# Reviewing a minibinder against ribosomal silencing factor RsfS

The target is ribosomal silencing factor RsfS from Gammaproteobacteria.

Target sequence: MNTLNFIIEKLDDLKAMDILHLDVRGKSPITDDMVICTGTSNRHVSSMAQKLIDECKKSGIETFGEEGKATADWVVVDFGQVIVHLMQQDSREMYQLEKLWA

Starting binder sequence: NEKLMELAKKFIEKSEKAYLGGSKEKVIKAAEEYVEEAAGELDPDEREELRFAKFLALAVARIALRRIRRRRRRQ

A model of the two together, with the target as the first chain:
Amino acid sequence: MNTLNFIIEKLDDLKAMDILHLDVRGKSPITDDMVICTGTSNRHVSSMAQKLIDECKKSGIETFGEEGKATADWVVVDFGQVIVHLMQQDSREMYQLEKLWA
Amino acid sequence: NEKLMELAKKFIEKSEKAYLGGSKEKVIKAAEEYVEEAAGELDPDEREELRFAKFLALAVARIALRRIRRRRRRQ
């Protein structure tokens, strides 16, 4: 199972909502894929981010970095080839990240 | 807010160009300019929008800087 599919599967297991995948090959030189999903609360977003990192580590997928855990309305996890954005609904609607790489 | 989206897109383009050129200094400069420009477009009561700009600047810059550091080790 490739990294992207593993991450999406784990996010689904963690009850992430509205999982959106953006293929950014040819649009961004930084990464291949971006995944944006929604959590029900700050606690859910923080828990998903931490559990995703833990599951990836067990499977040999390195975490390059993580930002936003203190407030957890928006957390970014950098897995190198995949960047994951975990957001509360209000943040998801306000920021509309998918337009930045359209 | 269309102006804020335009500033964010401009910042991302600059950061990606700086990344491709291997310049940490230009990545940092692009992030600083973006936050300053965003702050100039916002009223003092638009605190969430400024917080968004600062977080985006931090996240994008740190991703780019990590990539530059990893490429230099391979060279």
């Amino acid at each position: 199972m490739n990294t992207l599919n593993f991450i999406i599967e784990k996010l689904d297991d963690l009850k992430a909502m509205d999982i959106l995948h953006l293929d950014v090959r040819g649009k961004s030189p930084i990464t291949d894929d971006m995944v944006i999903c929604t959590g029900t609360s700050n606690r859910h977003v923080s828990s998903m981010a931490q559990k995703l990192i833990d599951e990836c580590k067990k499977s040999g997928i390195e975490t390059f970095g993580e930002e936003g855990k203190a407030t957890a309305d928006w957390v970014v996890v950098d897995f190198g080839q995949v960047i994951v954005h975990l957001m509360q609904q209000d943040s998801r609607e306000m920021y509309q990240l998918e337009k930045l790489w359209a | 807010n269309e102006k804020l989206m335009e500033l964010a897109k401009k910042f991302i383009e600059k950061s990606e160009k700086a990344y491709l050129g291997g310049s940490k200094e230009k990545v940092i400069k692009a992030a600083e300019e973006y936050v300053e420009e965003a702050a100039g477009e916002l009223d003092p009561d638009e605190r969430e929008e400024l917080r968004f700009a600062k977080f985006l600047a931090l996240a994008v810059a740190r991703i780019a800087l990590r990539r530059i550091r990893r490429r230099r080790r391979r060279q």

All structures and binding outcomes described here are computed predictions, not measurements.

## Trial 1: phenylalanine 52 to leucine

This mutation is predicted to be strongly deleterious. The binder's Phe52, on helix 3, rests against target Trp74 and Tyr95, while the leucine variant has no reliable placement. In this background, the smaller side chain may cover those rings too poorly.

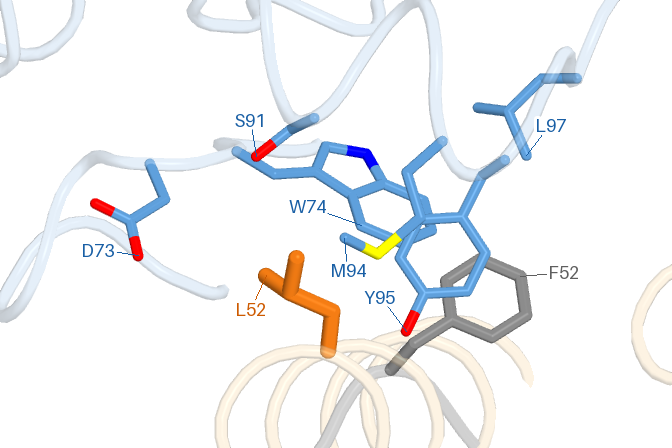
Phenylalanine 52 (gray) to leucine (orange), with target residues including Trp74 and Tyr95 in blue. Only one of the repeated predictions is pictured each time, with dashes for its possible hydrogen bonds; the discussion ignores those that don't recur across predictions.

## Trial 2: tyrosine 19 to arginine

The variant is predicted to bind much more weakly. Tyr19, on binder helix 1, covers target Pro29 and Ile30. A charged side chain plausibly suits this nonpolar loop patch less well, though the variant's binding mode is uncertain.

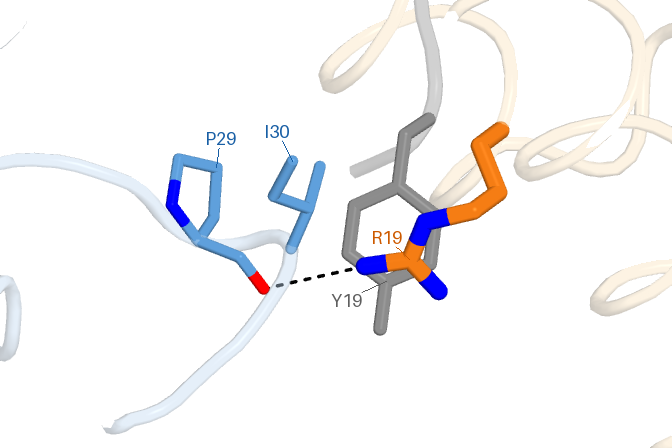
Tyrosine 19 to arginine, with target Pro29 and Ile30.

## Trial 3: alanine 8 to valine, lysine 9 to methionine, alanine 59 to tyrosine

The calculation strongly disfavors this combination and yields no convincing complex. Beforehand, binder Lys9 lies against target Leu100, which Ala8 only grazes, and binder Ala59 just reaches target Glu67 and Val76. Tyrosine may be too bulky there, but its effect is not isolated.

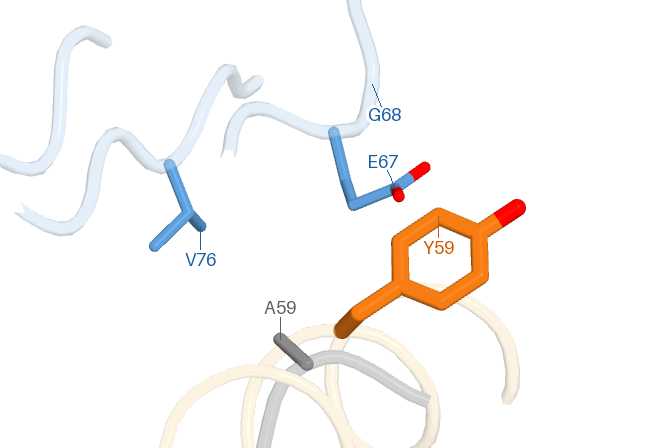
Alanine 59 to tyrosine, with target Glu67, Gly68 and Val76.

## Trial 4: glutamate 16 to threonine, phenylalanine 52 to asparagine, arginine 70 to alanine

Predicted binding is much worse, with no dependable docking. Binder Glu16 originally hydrogen-bonds to target Ser28 and Trp101, and binder Arg70 forms a salt bridge with target Glu62 while leaning on Phe64. Shortening both and removing the ring at 52 probably weakens several anchors at once.

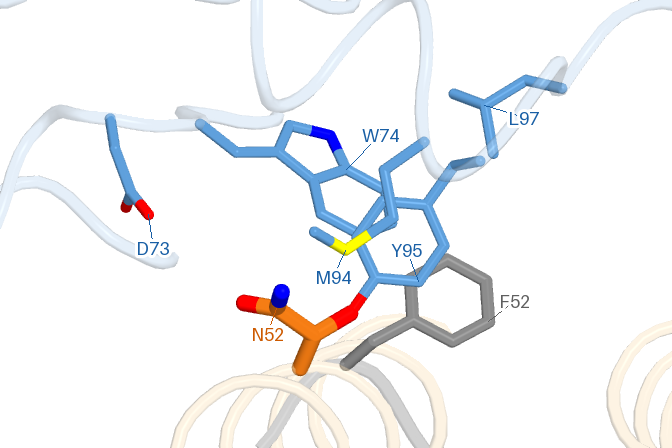
Phenylalanine 52 to asparagine, with target Trp74 and Tyr95.

## Trial 5: lysine 9 to arginine, phenylalanine 52 to leucine, alanine 64 to leucine

This variant is predicted to bind much better and becomes the working design. Binder Leu64 settles against target Ile30, which alanine hardly reached. Leu52 meets target Ser91, Met94 and Tyr95, while Arg9 only brushes target Lys99 and Leu100. Elsewhere, binder Tyr34 gains a hydrogen bond to target Tyr95, and binder Ala8 closes onto Leu100.

Leu52 alone is strongly disfavored in trial 1, so its effect depends on the accompanying mutations. Better coverage of Ile30 is a plausible source of the gain, but is not tested separately.

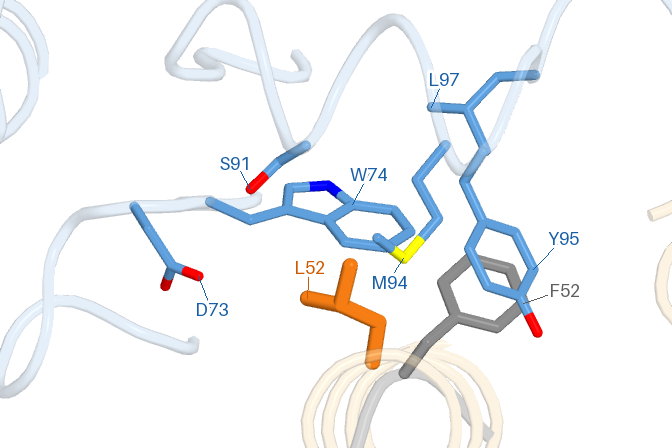
Phenylalanine 52 to leucine, with target Ser91, Met94 and Tyr95.

## Trial 6: alanine 8 to proline, glutamate 48 to aspartate, phenylalanine 55 to tyrosine

Together these are predicted to be highly deleterious, leaving the binder's position unresolved. Proline may distort helix 1 where Ala8 meets target Leu100, and aspartate retains a negative charge at a position near target Asp73. Tyrosine adds a hydroxyl to a ring that lies over target Glu67, Gly68, Trp74 and Val76.

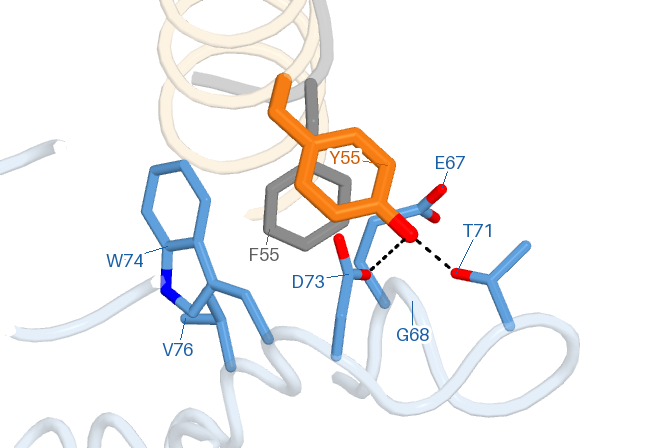
Phenylalanine 55 to tyrosine, with target Glu67, Gly68, Trp74 and Val76.

## Trial 7: phenylalanine 55 to tyrosine

On its own, this mutation is strongly disfavored by the calculation. Binder Tyr55 keeps most of the ring's packing and adds hydrogen bonds to the backbone of target Glu67 and Trp74. Among other shifts, however, binder Ala8 and Ile63 lose their packing against target Leu100 and Asp78, respectively. The new bonds may not repay the cost of burying a hydroxyl and reseating the binder.

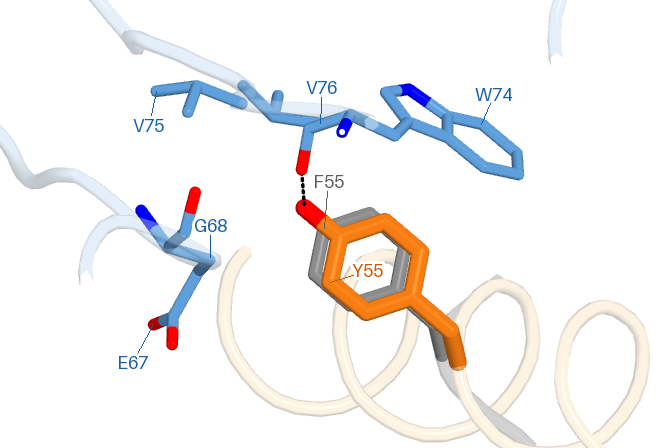
Phenylalanine 55 to tyrosine, with target Glu67, Trp74, Val75 and Val76.

## Trial 8: arginine 9 to serine, leucine 20 to phenylalanine, arginine 67 to leucine

Much weaker binding is predicted, without a trustworthy structure. In the working design, Arg9 contributes little contact and Leu20 touches target Pro29. Binder Arg67 pairs with target Asp78 and hydrogen-bonds to the backbone of Ile30 and Gly80. Leucine can do neither, making that mutation a likely contributor.

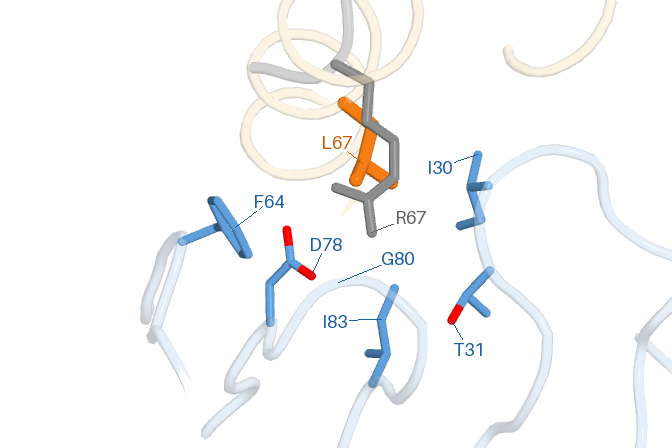
Arginine 67 to leucine, with target Ile30, Asp78 and Gly80.

## Trial 9: leucine 56 to phenylalanine

The variant is predicted to bind more tightly and is carried forward. Binder Phe56 keeps leucine's contacts with target Trp74 and Tyr95 and extends to Leu97 and Leu100, apparently filling this hydrophobic patch more completely. Binder Ala59 also comes to rest on target Val76, although Glu16 gives up its hydrogen bond to target Trp101.

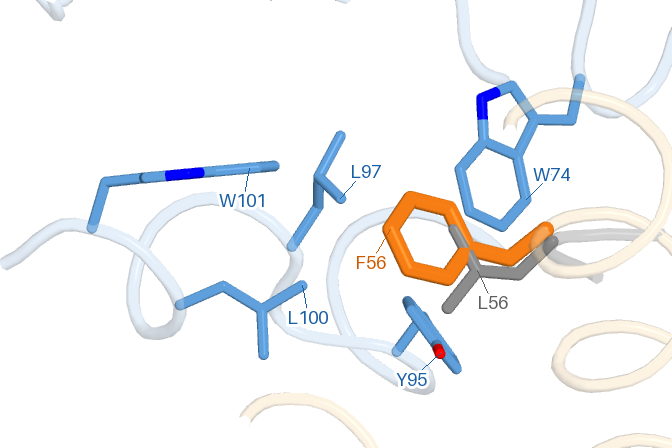
Leucine 56 to phenylalanine, with target Trp74, Tyr95, Leu97 and Leu100.

## Trial 10: alanine 8 to leucine, alanine 59 to histidine, arginine 62 to histidine

This set is predicted to bind far worse. Leu8 and His59 still contact target Leu100 and Val76, respectively, but His62 lacks arginine's salt bridge to target Glu67. Binder Met5 and Phe56 come off Leu100, and Arg9 loses the hydrogen bond it now makes to the target's Lys99 backbone. Larger residues at the alanine sites may be propping the surfaces apart.

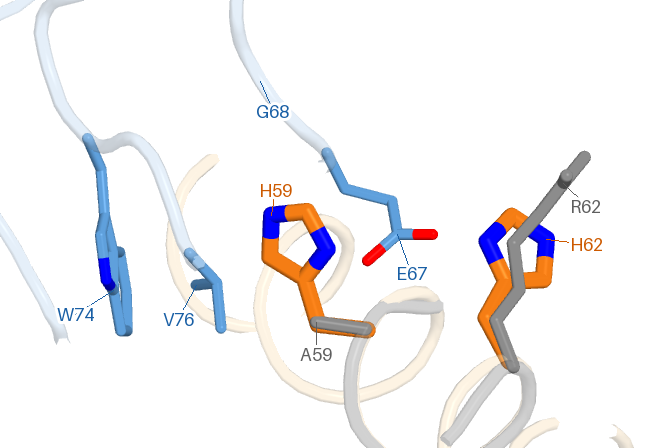
Alanine 59 and arginine 62 to histidine, with target Glu67 and Val76.

## Trial 11: arginine 9 to tyrosine, tyrosine 34 to phenylalanine, leucine 52 to phenylalanine

The calculation disfavors these mutations. Binder positions 9 and 34 lose their hydrogen bonds to the target's Lys99 backbone and Tyr95, respectively. Phe52 keeps leucine's partners and adds target Asp73, and binder Glu16 regains its bond to target Trp101. The lost hydrogen bonds may outweigh those gains.

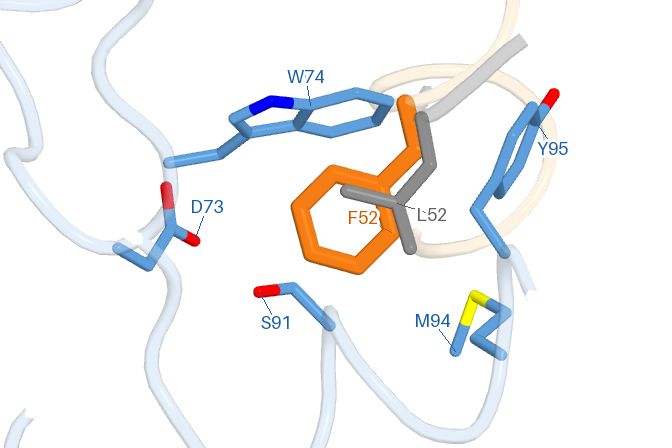
Leucine 52 to phenylalanine, with target Asp73, Trp74, Met94 and Tyr95.

## Trial 12: alanine 59 to serine

The mutation is predicted to be roughly neutral, and the working design keeps alanine. Ala59 sits against target Val76, whereas serine only skims Val76 and Glu67. Small size may matter more here than polarity.

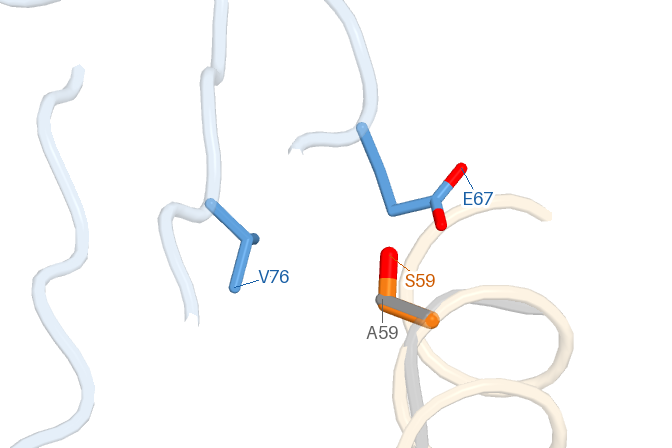
Alanine 59 to serine, with target Glu67 and Val76.

## Trial 13: leucine 52 to asparagine, phenylalanine 55 to arginine, isoleucine 63 to lysine

The result is predicted to bind much more weakly and cannot be placed with confidence. Binder Leu52 and Phe55 both contact target Trp74 in the working design, and Ile63 lies against target Asp78 and Ile83. Making them all polar or charged probably dismantles the hydrophobic face of helix 3, despite the acidic target residues nearby.

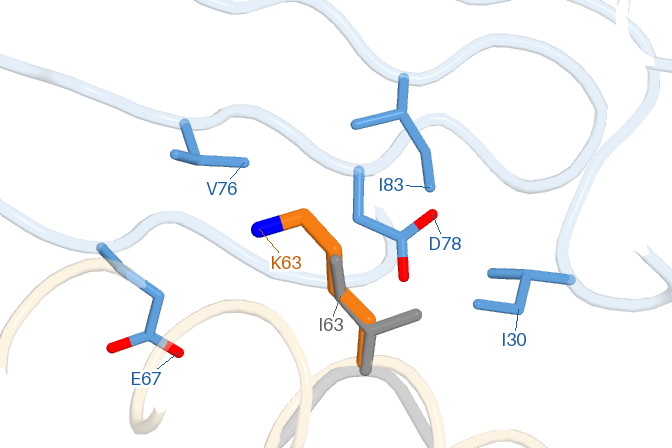
Isoleucine 63 to lysine, overlaid on the earlier design's pose, with target Asp78 and Ile83.

## Trial 14: arginine 67 to tyrosine

This single mutation is predicted to be strongly deleterious. Binder Tyr67 touches target Ile30 and hydrogen-bonds to Asp78, but arginine's salt bridge and its bonds to the Ile30 and Gly80 backbone disappear. Some packing against target Trp74, Val76 and Met94 also goes. The site appears to need arginine's combination of charge and hydrogen-bond donors.

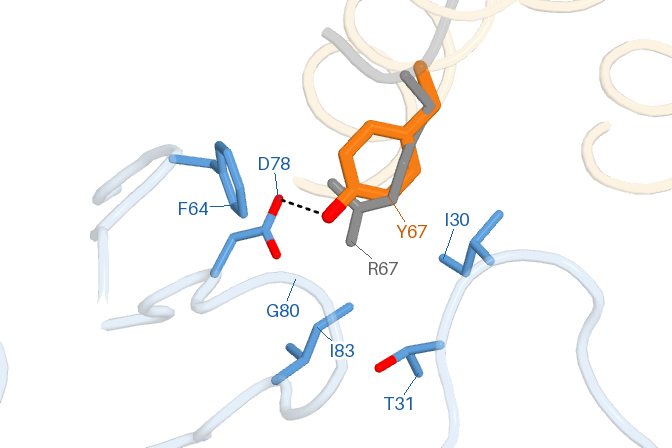
Arginine 67 to tyrosine, with target Ile30, Asp78 and Gly80.

## Trial 15: glutamate 16, arginine 62 and leucine 64, each to glutamine

The glutamine variant is heavily disfavored by the calculation, and its binding mode is unclear. It alters binder Glu16, which hydrogen-bonds to target Ser28, removes the charge paired with target Glu67, and replaces the nonpolar cover on target Ile30. Any of these could contribute.

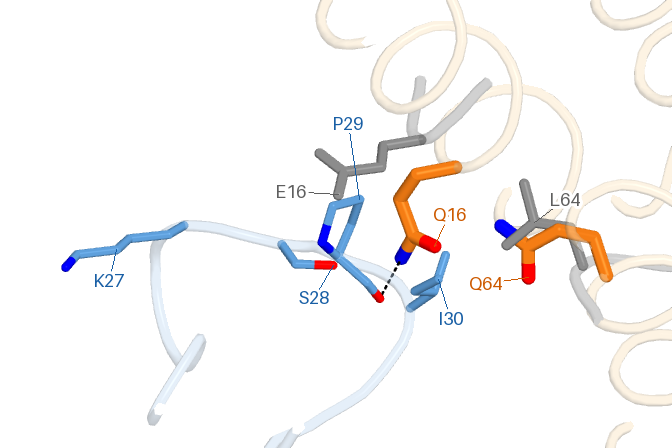
Glutamate 16 and leucine 64 to glutamine, with target Ser28, Pro29 and Ile30.

## Trial 16: glutamate 48 to leucine, arginine 67 to aspartate, arginine 70 to valine

Binding is predicted to be far worse, and no reliable complex emerges. Leu48 removes a like charge near target Asp73, but the binder also loses the arginines that pair with target Asp78 and Glu62. Its new Asp67 would probably repel Asp78 as well.

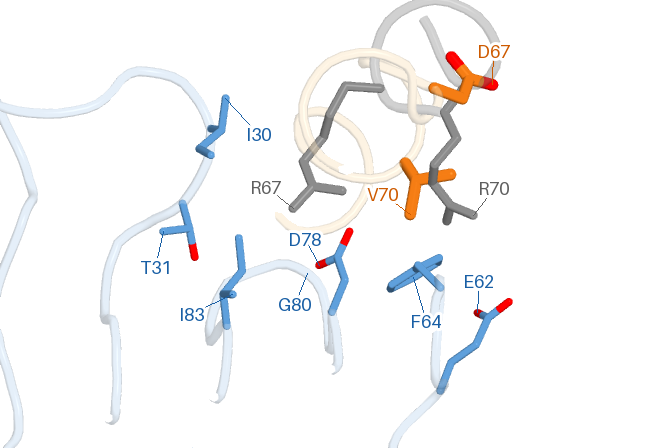
Arginine 67 to aspartate and arginine 70 to valine, with target Glu62, Phe64 and Asp78.

## Trial 17: methionine 5 to leucine, glycine 40 to arginine, arginine 62 to glutamate

These mutations are predicted to be beneficial and are retained. Binder Leu5 contacts target Lys99 as well as Leu100, where methionine met only Leu100. Position 40, on helix 2, has no lasting target contact before or after. Binder Glu62 still lies against target Glu67, but like charges replace the salt bridge. The contacts do not fully explain the gain, though improved packing at 5 or a steadier helix without glycine might offset the repulsion.

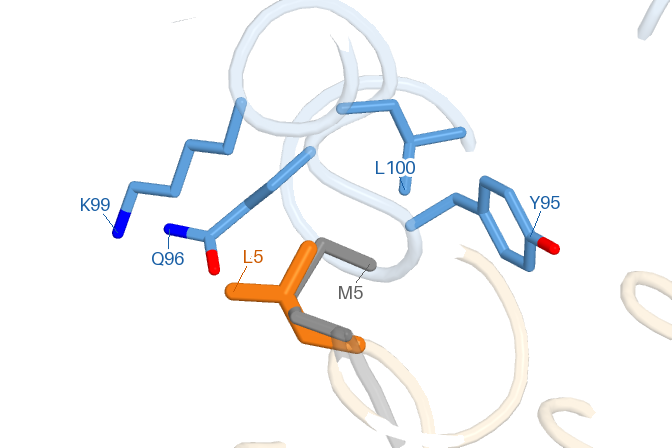
Methionine 5 to leucine, with target Lys99 and Leu100.

## The final design and what RsfS asks of a binder

The trial 17 design is the best overall and is predicted to bind much better than the start. It carries Leu5, Arg9, Arg40, Leu52, Phe56, Glu62 and Leu64, and its interface is modelled with confidence.

Final sequence: NEKLLELARKFIEKSEKAYLGGSKEKVIKAAEEYVEEAARELDPDEREELRLAKFFALAVAEILLRRIRRRRRRQ

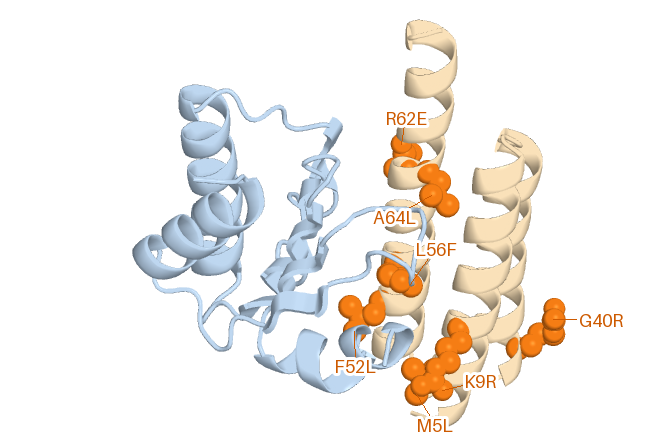
The final complex, with the target pale blue, the binder pale orange and the mutated side chains as orange spheres.

The predictions favor a hydrophobic face on binder helix 3: Leu52, Phe55 and Phe56 around target Trp74, Ile63 against target Ile83, and Leu64 against target Ile30. Further along, they favor Arg67 for target Asp78 and the nearby backbone. Binder Arg66 and Arg70 supply further salt bridges, though neither is tested alone, while the one from position 62 appears dispensable in the final combination.

On helix 1, the favored design places Leu5 and Ala8 against target Leu100, and Tyr19 and Leu20 over target Pro29. Binder Arg9, Glu16 and, from helix 2, Tyr34 hydrogen-bond to the target's Lys99 backbone, Ser28 and Tyr95, respectively.

Single-mutation predictions argue against arginine at binder position 19 and tyrosine at 55 or 67, and show that leucine at 52 depends on context. Less directly, the combined mutations favor keeping positions 8 and 59 small and keeping polar or charged side chains off positions 52, 55, 63 and 64.